The target was a Cupin 2 conserved barrel domain protein from Natrinema.

Target sequence: MTEPLLRRGADLEYETVDAADGLEKAVLLNDDHGAPTFAIRRFVLEPGAEVPKHTNDVEHEQYVLAGEYTVGLEDEEYEVEAGDSLLIPAGTVHWYRNESDRPGAFICAVPNGDDEIELLE

Starting nanobody, numbered sequentially along the chain: QVQLQESGGGLVQAGGSLRLSCAASGSTLSNYDPGWYRQAPGKEREFVATIFLRVLTFYADSVKGRFTISRDNAKNTVYLQMNSLKPEDTAVYYCAVDLMYSGSRGSEPDYWGQGTQVTVSS

The two are predicted to dock like this:
Amino acid sequence: MTEPLLRRGADLEYETVDAADGLEKAVLLNDDHGAPTFAIRRFVLEPGAEVPKHTNDVEHEQYVLAGEYTVGLEDEEYEVEAGDSLLIPAGTVHWYRNESDRPGAFICAVPNGDDEIELLE
Amino acid sequence: QVQLQESGGGLVQAGGSLRLSCAASGSTLSNYDPGWYRQAPGKEREFVATIFLRVLTFYADSVKGRFTISRDNAKNTVYLQMNSLKPEDTAVYYCAVDLMYSGSRGSEPDYWGQGTQVTVSS
Repeated sequence: MTEPLLRRGADLEYETVDAADGLEKAVLLNDDHGAPTFAIRRFVLEPGAEVPKHTNDVEHEQYVLAGEYTVGLEDEEYEVEAGDSLLIPAGTVHWYRNESDRPGAFICAVPNGDDEIELLE
Repeated sequence: QVQLQESGGGLVQAGGSLRLSCAASGSTLSNYDPGWYRQAPGKEREFVATIFLRVLTFYADSVKGRFTISRDNAKNTVYLQMNSLKPEDTAVYYCAVDLMYSGSRGSEPDYWGQGTQVTVSS
């Protein structure tokens, strides 16, 4: 049986995402914690970070938590800032670039299961 | 409003060390992402180090491996330990913070200290 769970931000562990330059990932809650339907993750774009063009097998819903950076969605570029929200449907080509000297961050929700990244470059 | 006061600057020979302190008042530092910036004569202010989302630390490439940012929550204070100092590190060092929820635009932290001079002689 799954019990209610609180995870403290100070205890989160970040991992570098190998497919990108300067992208850190922390899983906030997922099925390993007993969440049955979707995972919530937090990503940090280091100063100067570059995440290459890619697609994912599942949709991503994102909320910009901090900073200001560039997001590519298909053929368009957008400057985003804290408070913005993104929907990235499965199969959508996207990328990120943080050209500032301060970190950026977003919260990302995805369905539970395998989230395969397909690099295009 | 949070107020920031730097201390610990001074004159040091190349290869030496200094520790800068930034004492916060008016609000708890735990609500902020603190950082250090510096401005050398005739140059733009540049990023040095930050503690982000309480657990991540980032450094400018020019100081990686030599400088360490840390904090002491009980003293409401952030530190910058500067080792292996070079003449190129000569600058006014500023403590600055961003409010953790509101995000920051790329050019300006939310609040700044007054700065402390660090001079590294050859």

All structures and effects on binding were computed from predicted models of the interface, and none was measured.

The first mutant was Leu56→Val + Tyr101→Leu, in the binder's CDR2 and CDR3. The starting design had no reliable placement on the target, so neither old residue had known contacts. The pair was predicted to bind worse and was dropped. Both edits reduced side-chain size, but the mutant was also unplaced, and neither could be blamed individually.

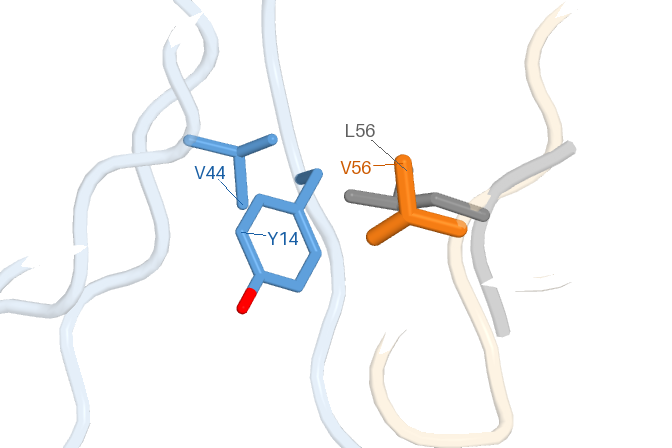
Leu56→Val beside target Tyr14 and Val44, with the old side chain gray, the new one orange and target residues blue. The close-ups each come from a single predicted structure, whose polar contacts are dashed; a bond that most other predictions lack is treated as absent in the text.

Arg105→Met removed a positive charge from CDR3, at a residue with no assignable partners. Predicted binding was about the same, and the starting design remained the running best. The model still could not settle on a binding mode.

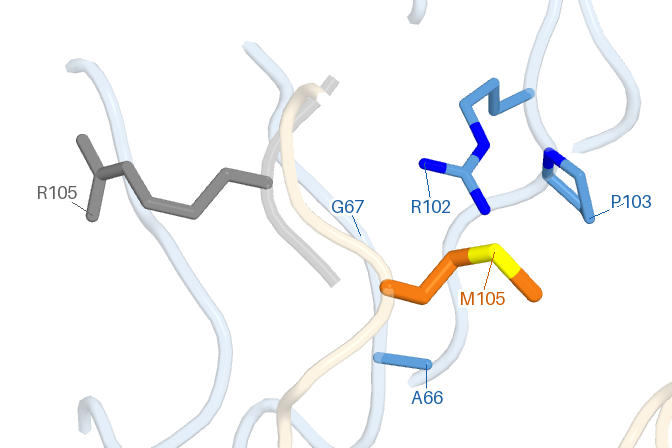
Arg105→Met near target Ala66, Gly67, Arg102 and Pro103, with the old binder overlaid on the new pose.

Leu53→Ser replaced a hydrophobic CDR2 side chain, also without defined contacts, with a small polar one. The predicted effect was neutral, so Leu53 stayed. The placement remained too uncertain to interpret.

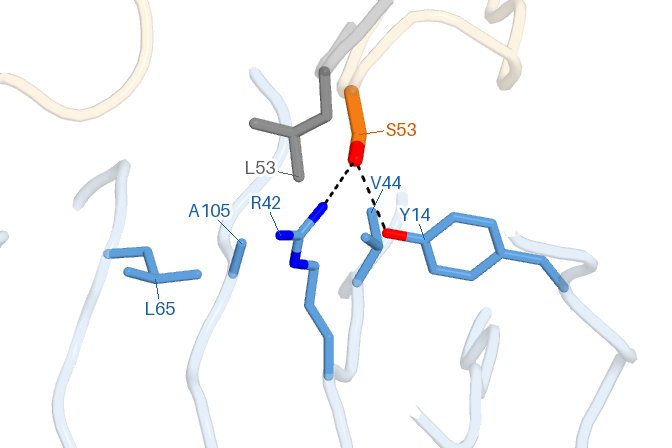
Leu53→Ser with target Tyr14, Arg42, Val44, Leu65 and Ala105.

Gly103→Ser added a small side chain to CDR3 where the glycine's partners were unknown. This mutant was predicted to bind much like the start and was set aside. No dependable pose emerged.

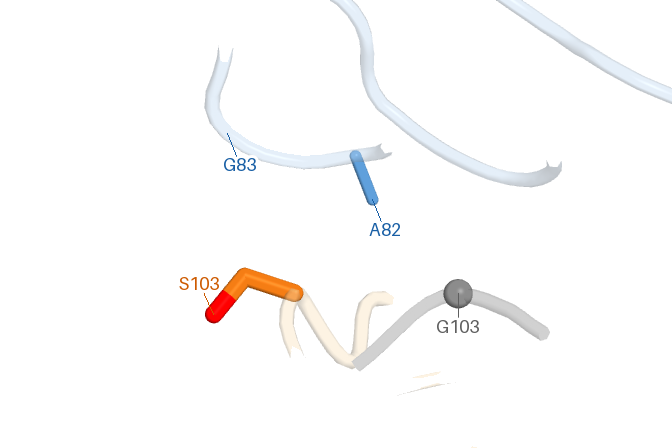
Gly103→Ser near target Ala82 and Gly83, with the old binder superimposed on the new pose.

Phe58→Ile exchanged a CDR2 aromatic ring of unknown contacts for a smaller, branched side chain. The predicted effect was positive, and the mutant became the running best. The binder now had a credible pose, with Ile58 against target Glu46 and Pro103. Isoleucine may have fitted beside the proline ring more easily than phenylalanine.

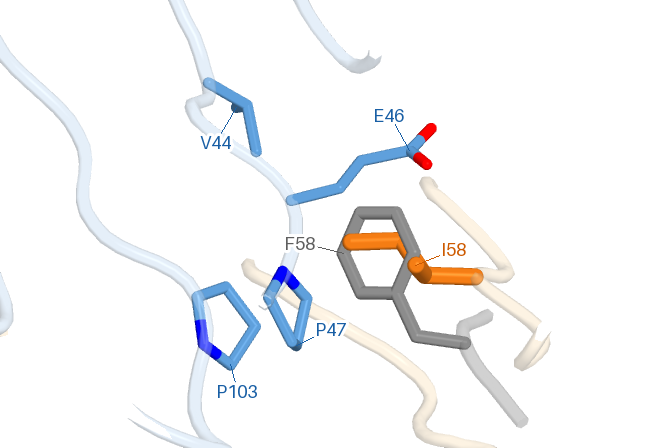
Phe58→Ile among target Val44, Glu46, Pro47 and Pro103.

Tyr101→Arg changed a CDR3 residue that rested on target Leu65. The mutant was predicted to bind far worse and was discarded. The pose became unreliable, probably because a flexible, charged side chain was a poor substitute for an aromatic ring against leucine. Repulsion from nearby target Arg42 may have contributed.

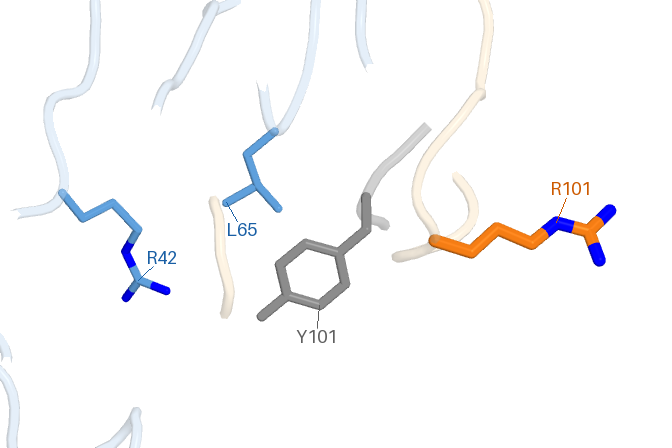
Tyr101→Arg with target Arg42 and Leu65.

Ser104→Asn altered a CDR3 serine that hydrogen-bonded to target Arg102. Predicted binding improved, and Asn104 joined Ile58 in the running best. The asparagine only brushed target Glu68 and Arg102, so its contacts did not explain the gain. It might have favored a better loop shape.

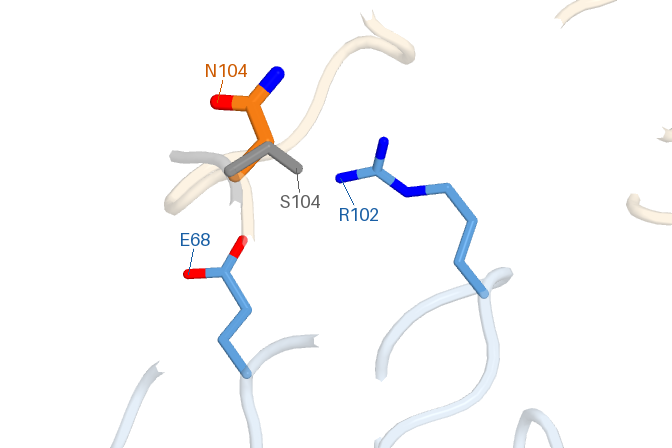
Ser104→Asn near target Glu68 and Arg102.

Gly106→Ser came at a CDR3 position that grazed target Glu68. The predicted effect was negative, and the glycine was retained. Ser106 made a backbone hydrogen bond to target Arg102, but binder Phe52 lost its packing against target Gly104. Restricting the CDR3 backbone may have shifted the binder at the expense of CDR2.

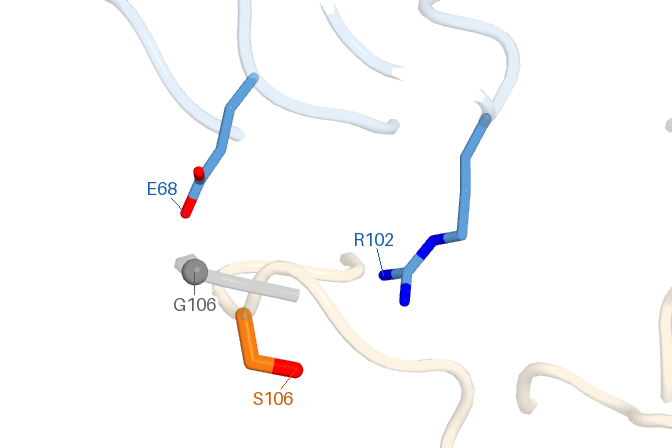
Gly106→Ser near target Glu68 and Arg102, with the old binder overlaid on the new pose.

Arg105→Leu replaced a CDR3 arginine that now lay against target Glu68 and made a backbone hydrogen bond to it. The mutant was predicted to bind worse and was not kept. Leu105 sat against target Gly67, Arg102 and Pro103, with a backbone hydrogen bond to Arg102, and binder Arg54 reached target Ala10. However, binder Thr50 and Ile58 came away from target Pro103, and Phe52 from target Gly104. The new contacts apparently did not repay that lost CDR2 packing. The earlier neutral methionine result came from an unplaced binder and offered little comparison.

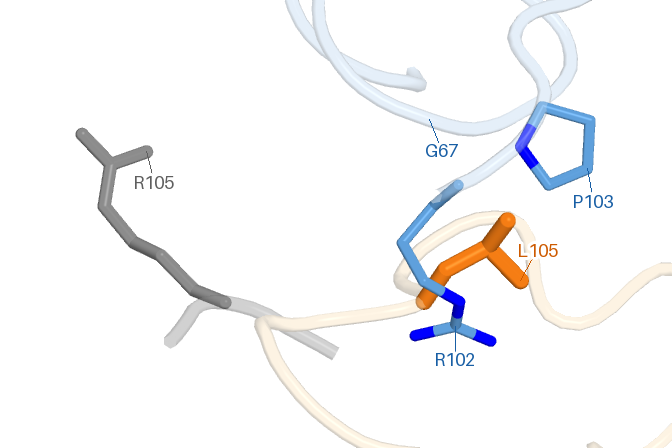
Arg105→Leu with target Gly67, Arg102 and Pro103, the old binder superimposed on the new pose.

Asp98→Ser shortened a CDR3 residue that packed against target Arg102 and formed a salt bridge with it. The predicted effect was strongly negative, so Asp98 stayed. No trustworthy pose remained. Serine could not supply the negative charge, which suggested that the salt bridge anchored the binder.

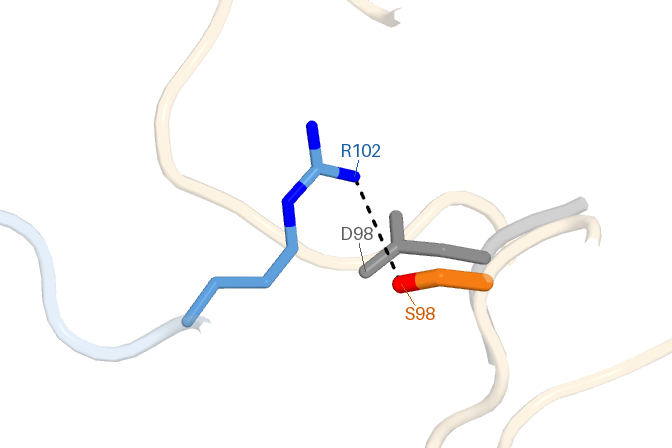
Asp98→Ser beside target Arg102.

The next mutant was Arg54→Glu + Gly103→Ser. In CDR2, Arg54 had no consistent partner, while Gly103 in CDR3 lightly touched target Gly67 and Ala82. The pair was predicted to bind better, and both edits entered the running best. Glu54 packed against Ala10 in a target helix, and Ser103 just reached target Ala82. Reversing the charge produced no salt bridge at position 54. Ser103 had been neutral alone, but in a binder without a settled pose, so credit could not be given to either edit.

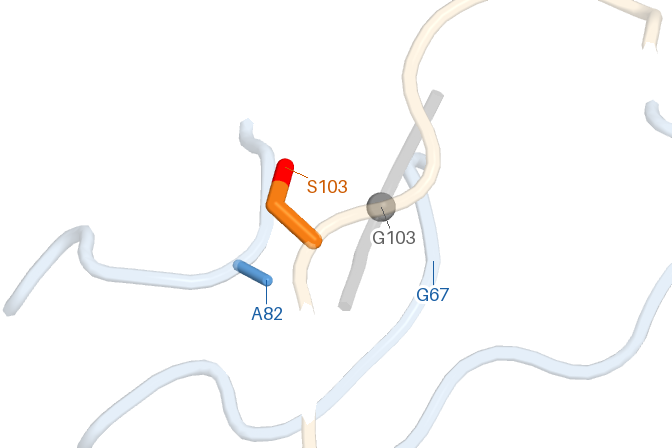
Gly103→Ser near target Gly67 and Ala82.

Val55→Leu + Leu56→Phe enlarged two neighboring CDR2 residues. Val55 had contacted target Ala10 and Tyr14, and Leu56 had contacted target Tyr14, Glu24 and Val44. Predicted binding was much worse, and both edits were rejected. The model no longer placed the binder reliably. Extra bulk may have crowded the surface around target Tyr14, though either edit could have been responsible.

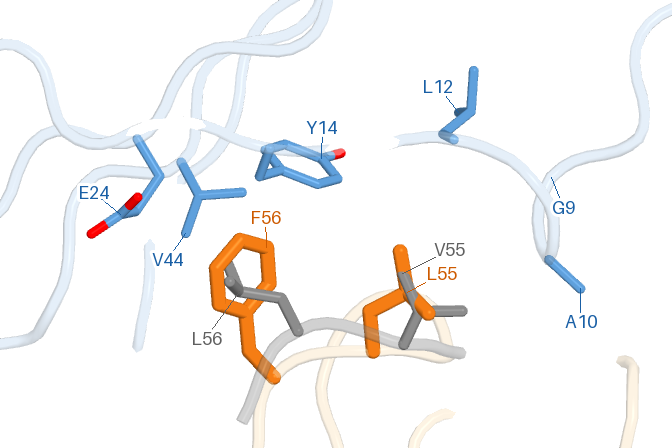
Val55→Leu + Leu56→Phe among target Ala10, Leu12, Tyr14, Glu24 and Val44.

Pro109→Gln changed a residue late in CDR3 that made only glancing contact with target Arg102. The predicted effect was positive, making this mutant the running best. Gln109 had no lasting target contact itself. Elsewhere, binder Tyr37 gained a hydrogen bond to target Arg102, and binder Ser102 and Ser103 each gained one to the backbone of target Gly67. Binder Arg105 lost a salt bridge with target Glu81, and Gly106 lost a backbone hydrogen bond to target Arg102. Removing the proline's constraint probably let the loop settle differently.

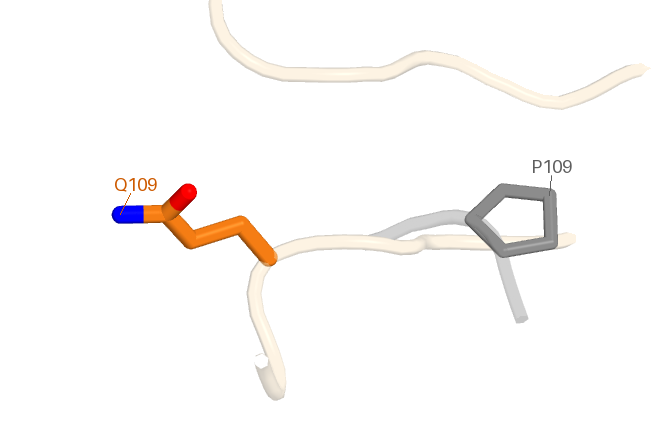
Pro109→Gln, with the old binder overlaid on the new pose and no target residue close enough to draw.

Phe52→Tyr added a hydroxyl to the CDR2 ring that lay across target Val44, Ala66, Pro103, Gly104 and Ala105. Predicted binding was essentially unchanged, and Phe52 was kept. Tyrosine preserved most of the packing and hydrogen-bonded to the backbone of target Pro103, but no longer touched Ala66. The new bond may have merely offset that loss and the cost of taking a hydroxyl out of water.

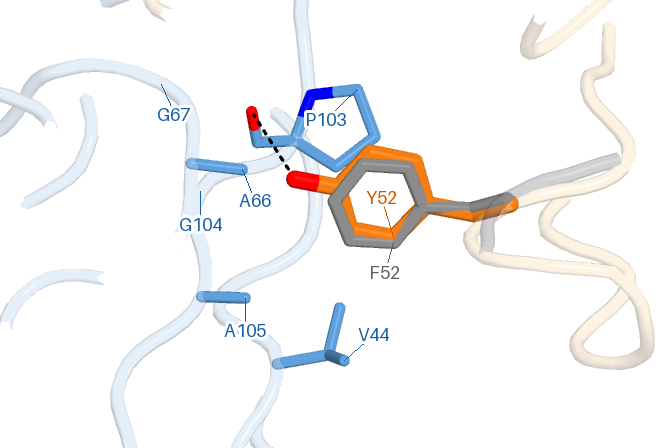
Phe52→Tyr among target Val44, Ala66, Pro103, Gly104 and Ala105.

Ile58→Lys put a charge on the CDR2 position that packed against target Glu46 and Pro103. The mutant was predicted to bind far worse and was dropped. Although a glutamate was nearby as a possible partner, the pose became uncertain. Taken with the phenylalanine result, this suggested that the site suited a compact hydrophobic side chain better than a large ring or a long charged one.

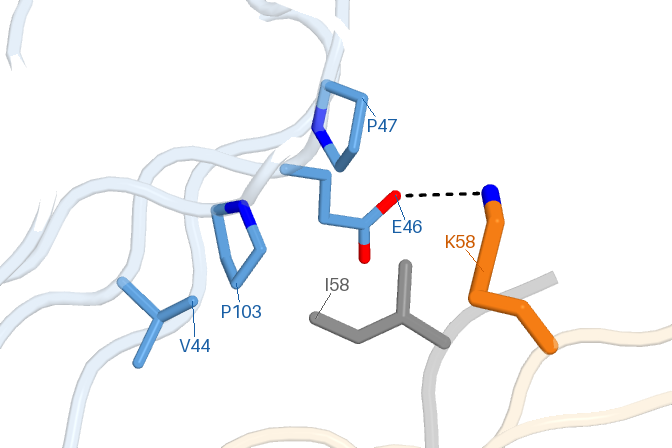
Ile58→Lys with target Val44, Glu46, Pro47 and Pro103.

Leu56→Trp + Ser102→Met combined edits in CDR2 and CDR3. Leu56 had nestled against target Tyr14, Glu24 and Val44, while Ser102 shared a backbone-to-backbone hydrogen bond with target Gly67. The predicted effect was strongly negative, and neither edit was carried forward. The binder lost its defined placement. Tryptophan may have been too large, or methionine may have pushed the CDR3 backbone away from the target; the pair did not separate these possibilities.

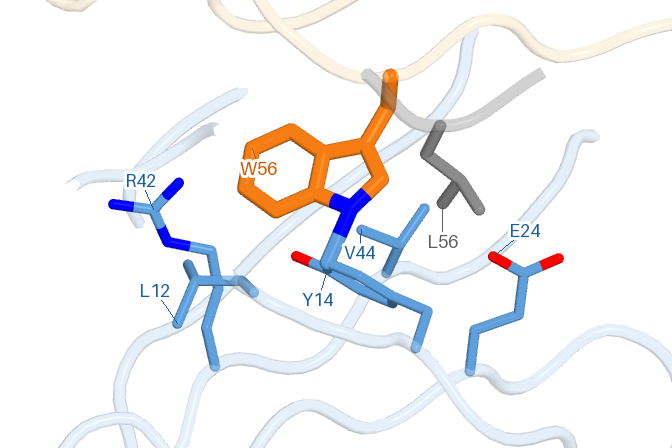
Leu56→Trp among target Leu12, Tyr14, Glu24, Arg42 and Val44.

The overall best design carried Arg54→Glu + Phe58→Ile + Gly103→Ser + Ser104→Asn + Pro109→Gln. It had a confidently modelled interface and was predicted to bind far better than the start.

Final sequence: QVQLQESGGGLVQAGGSLRLSCAASGSTLSNYDPGWYRQAPGKEREFVATIFLEVLTIYADSVKGRFTISRDNAKNTVYLQMNSLKPEDTAVYYCAVDLMYSSNRGSEQDYWGQGTQVTVSS

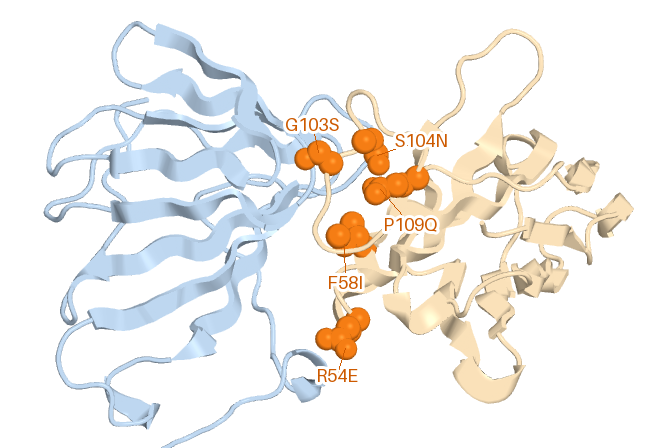
The final complex, with the target pale blue, the binder pale orange and side chains that differ from the start as orange spheres.

The predictions favored a binder that surrounded target Arg102 with acidic and aromatic side chains. Binder Asp98 and Asp110 formed salt bridges with it, while framework Tyr37 and Trp112 packed against it. Of these, only Asp98 was edited, and its charge appeared important.

They also favored closely fitted hydrophobic residues in CDR2: an aromatic ring at 52 over target Val44 and Pro103 to Ala105, and isoleucine at 58 beside target Pro103. Val55 and Leu56 covered target Tyr14, and every mutant that resized them was predicted to bind worse, though always with two edits present.

In CDR3, the favored arrangement had Tyr101 on target Leu65, small polar residues at 102 to 104 hydrogen-bonding with target Gly67, Glu68 and Ala82, and Arg105 paired with target Glu79. Glycine was preferred to serine at 106, and glutamine to proline at 109. The predictions argued against positive charge at 58 or 101, removal of the acid at 98, and new CDR3 contacts gained at the cost of CDR2 packing.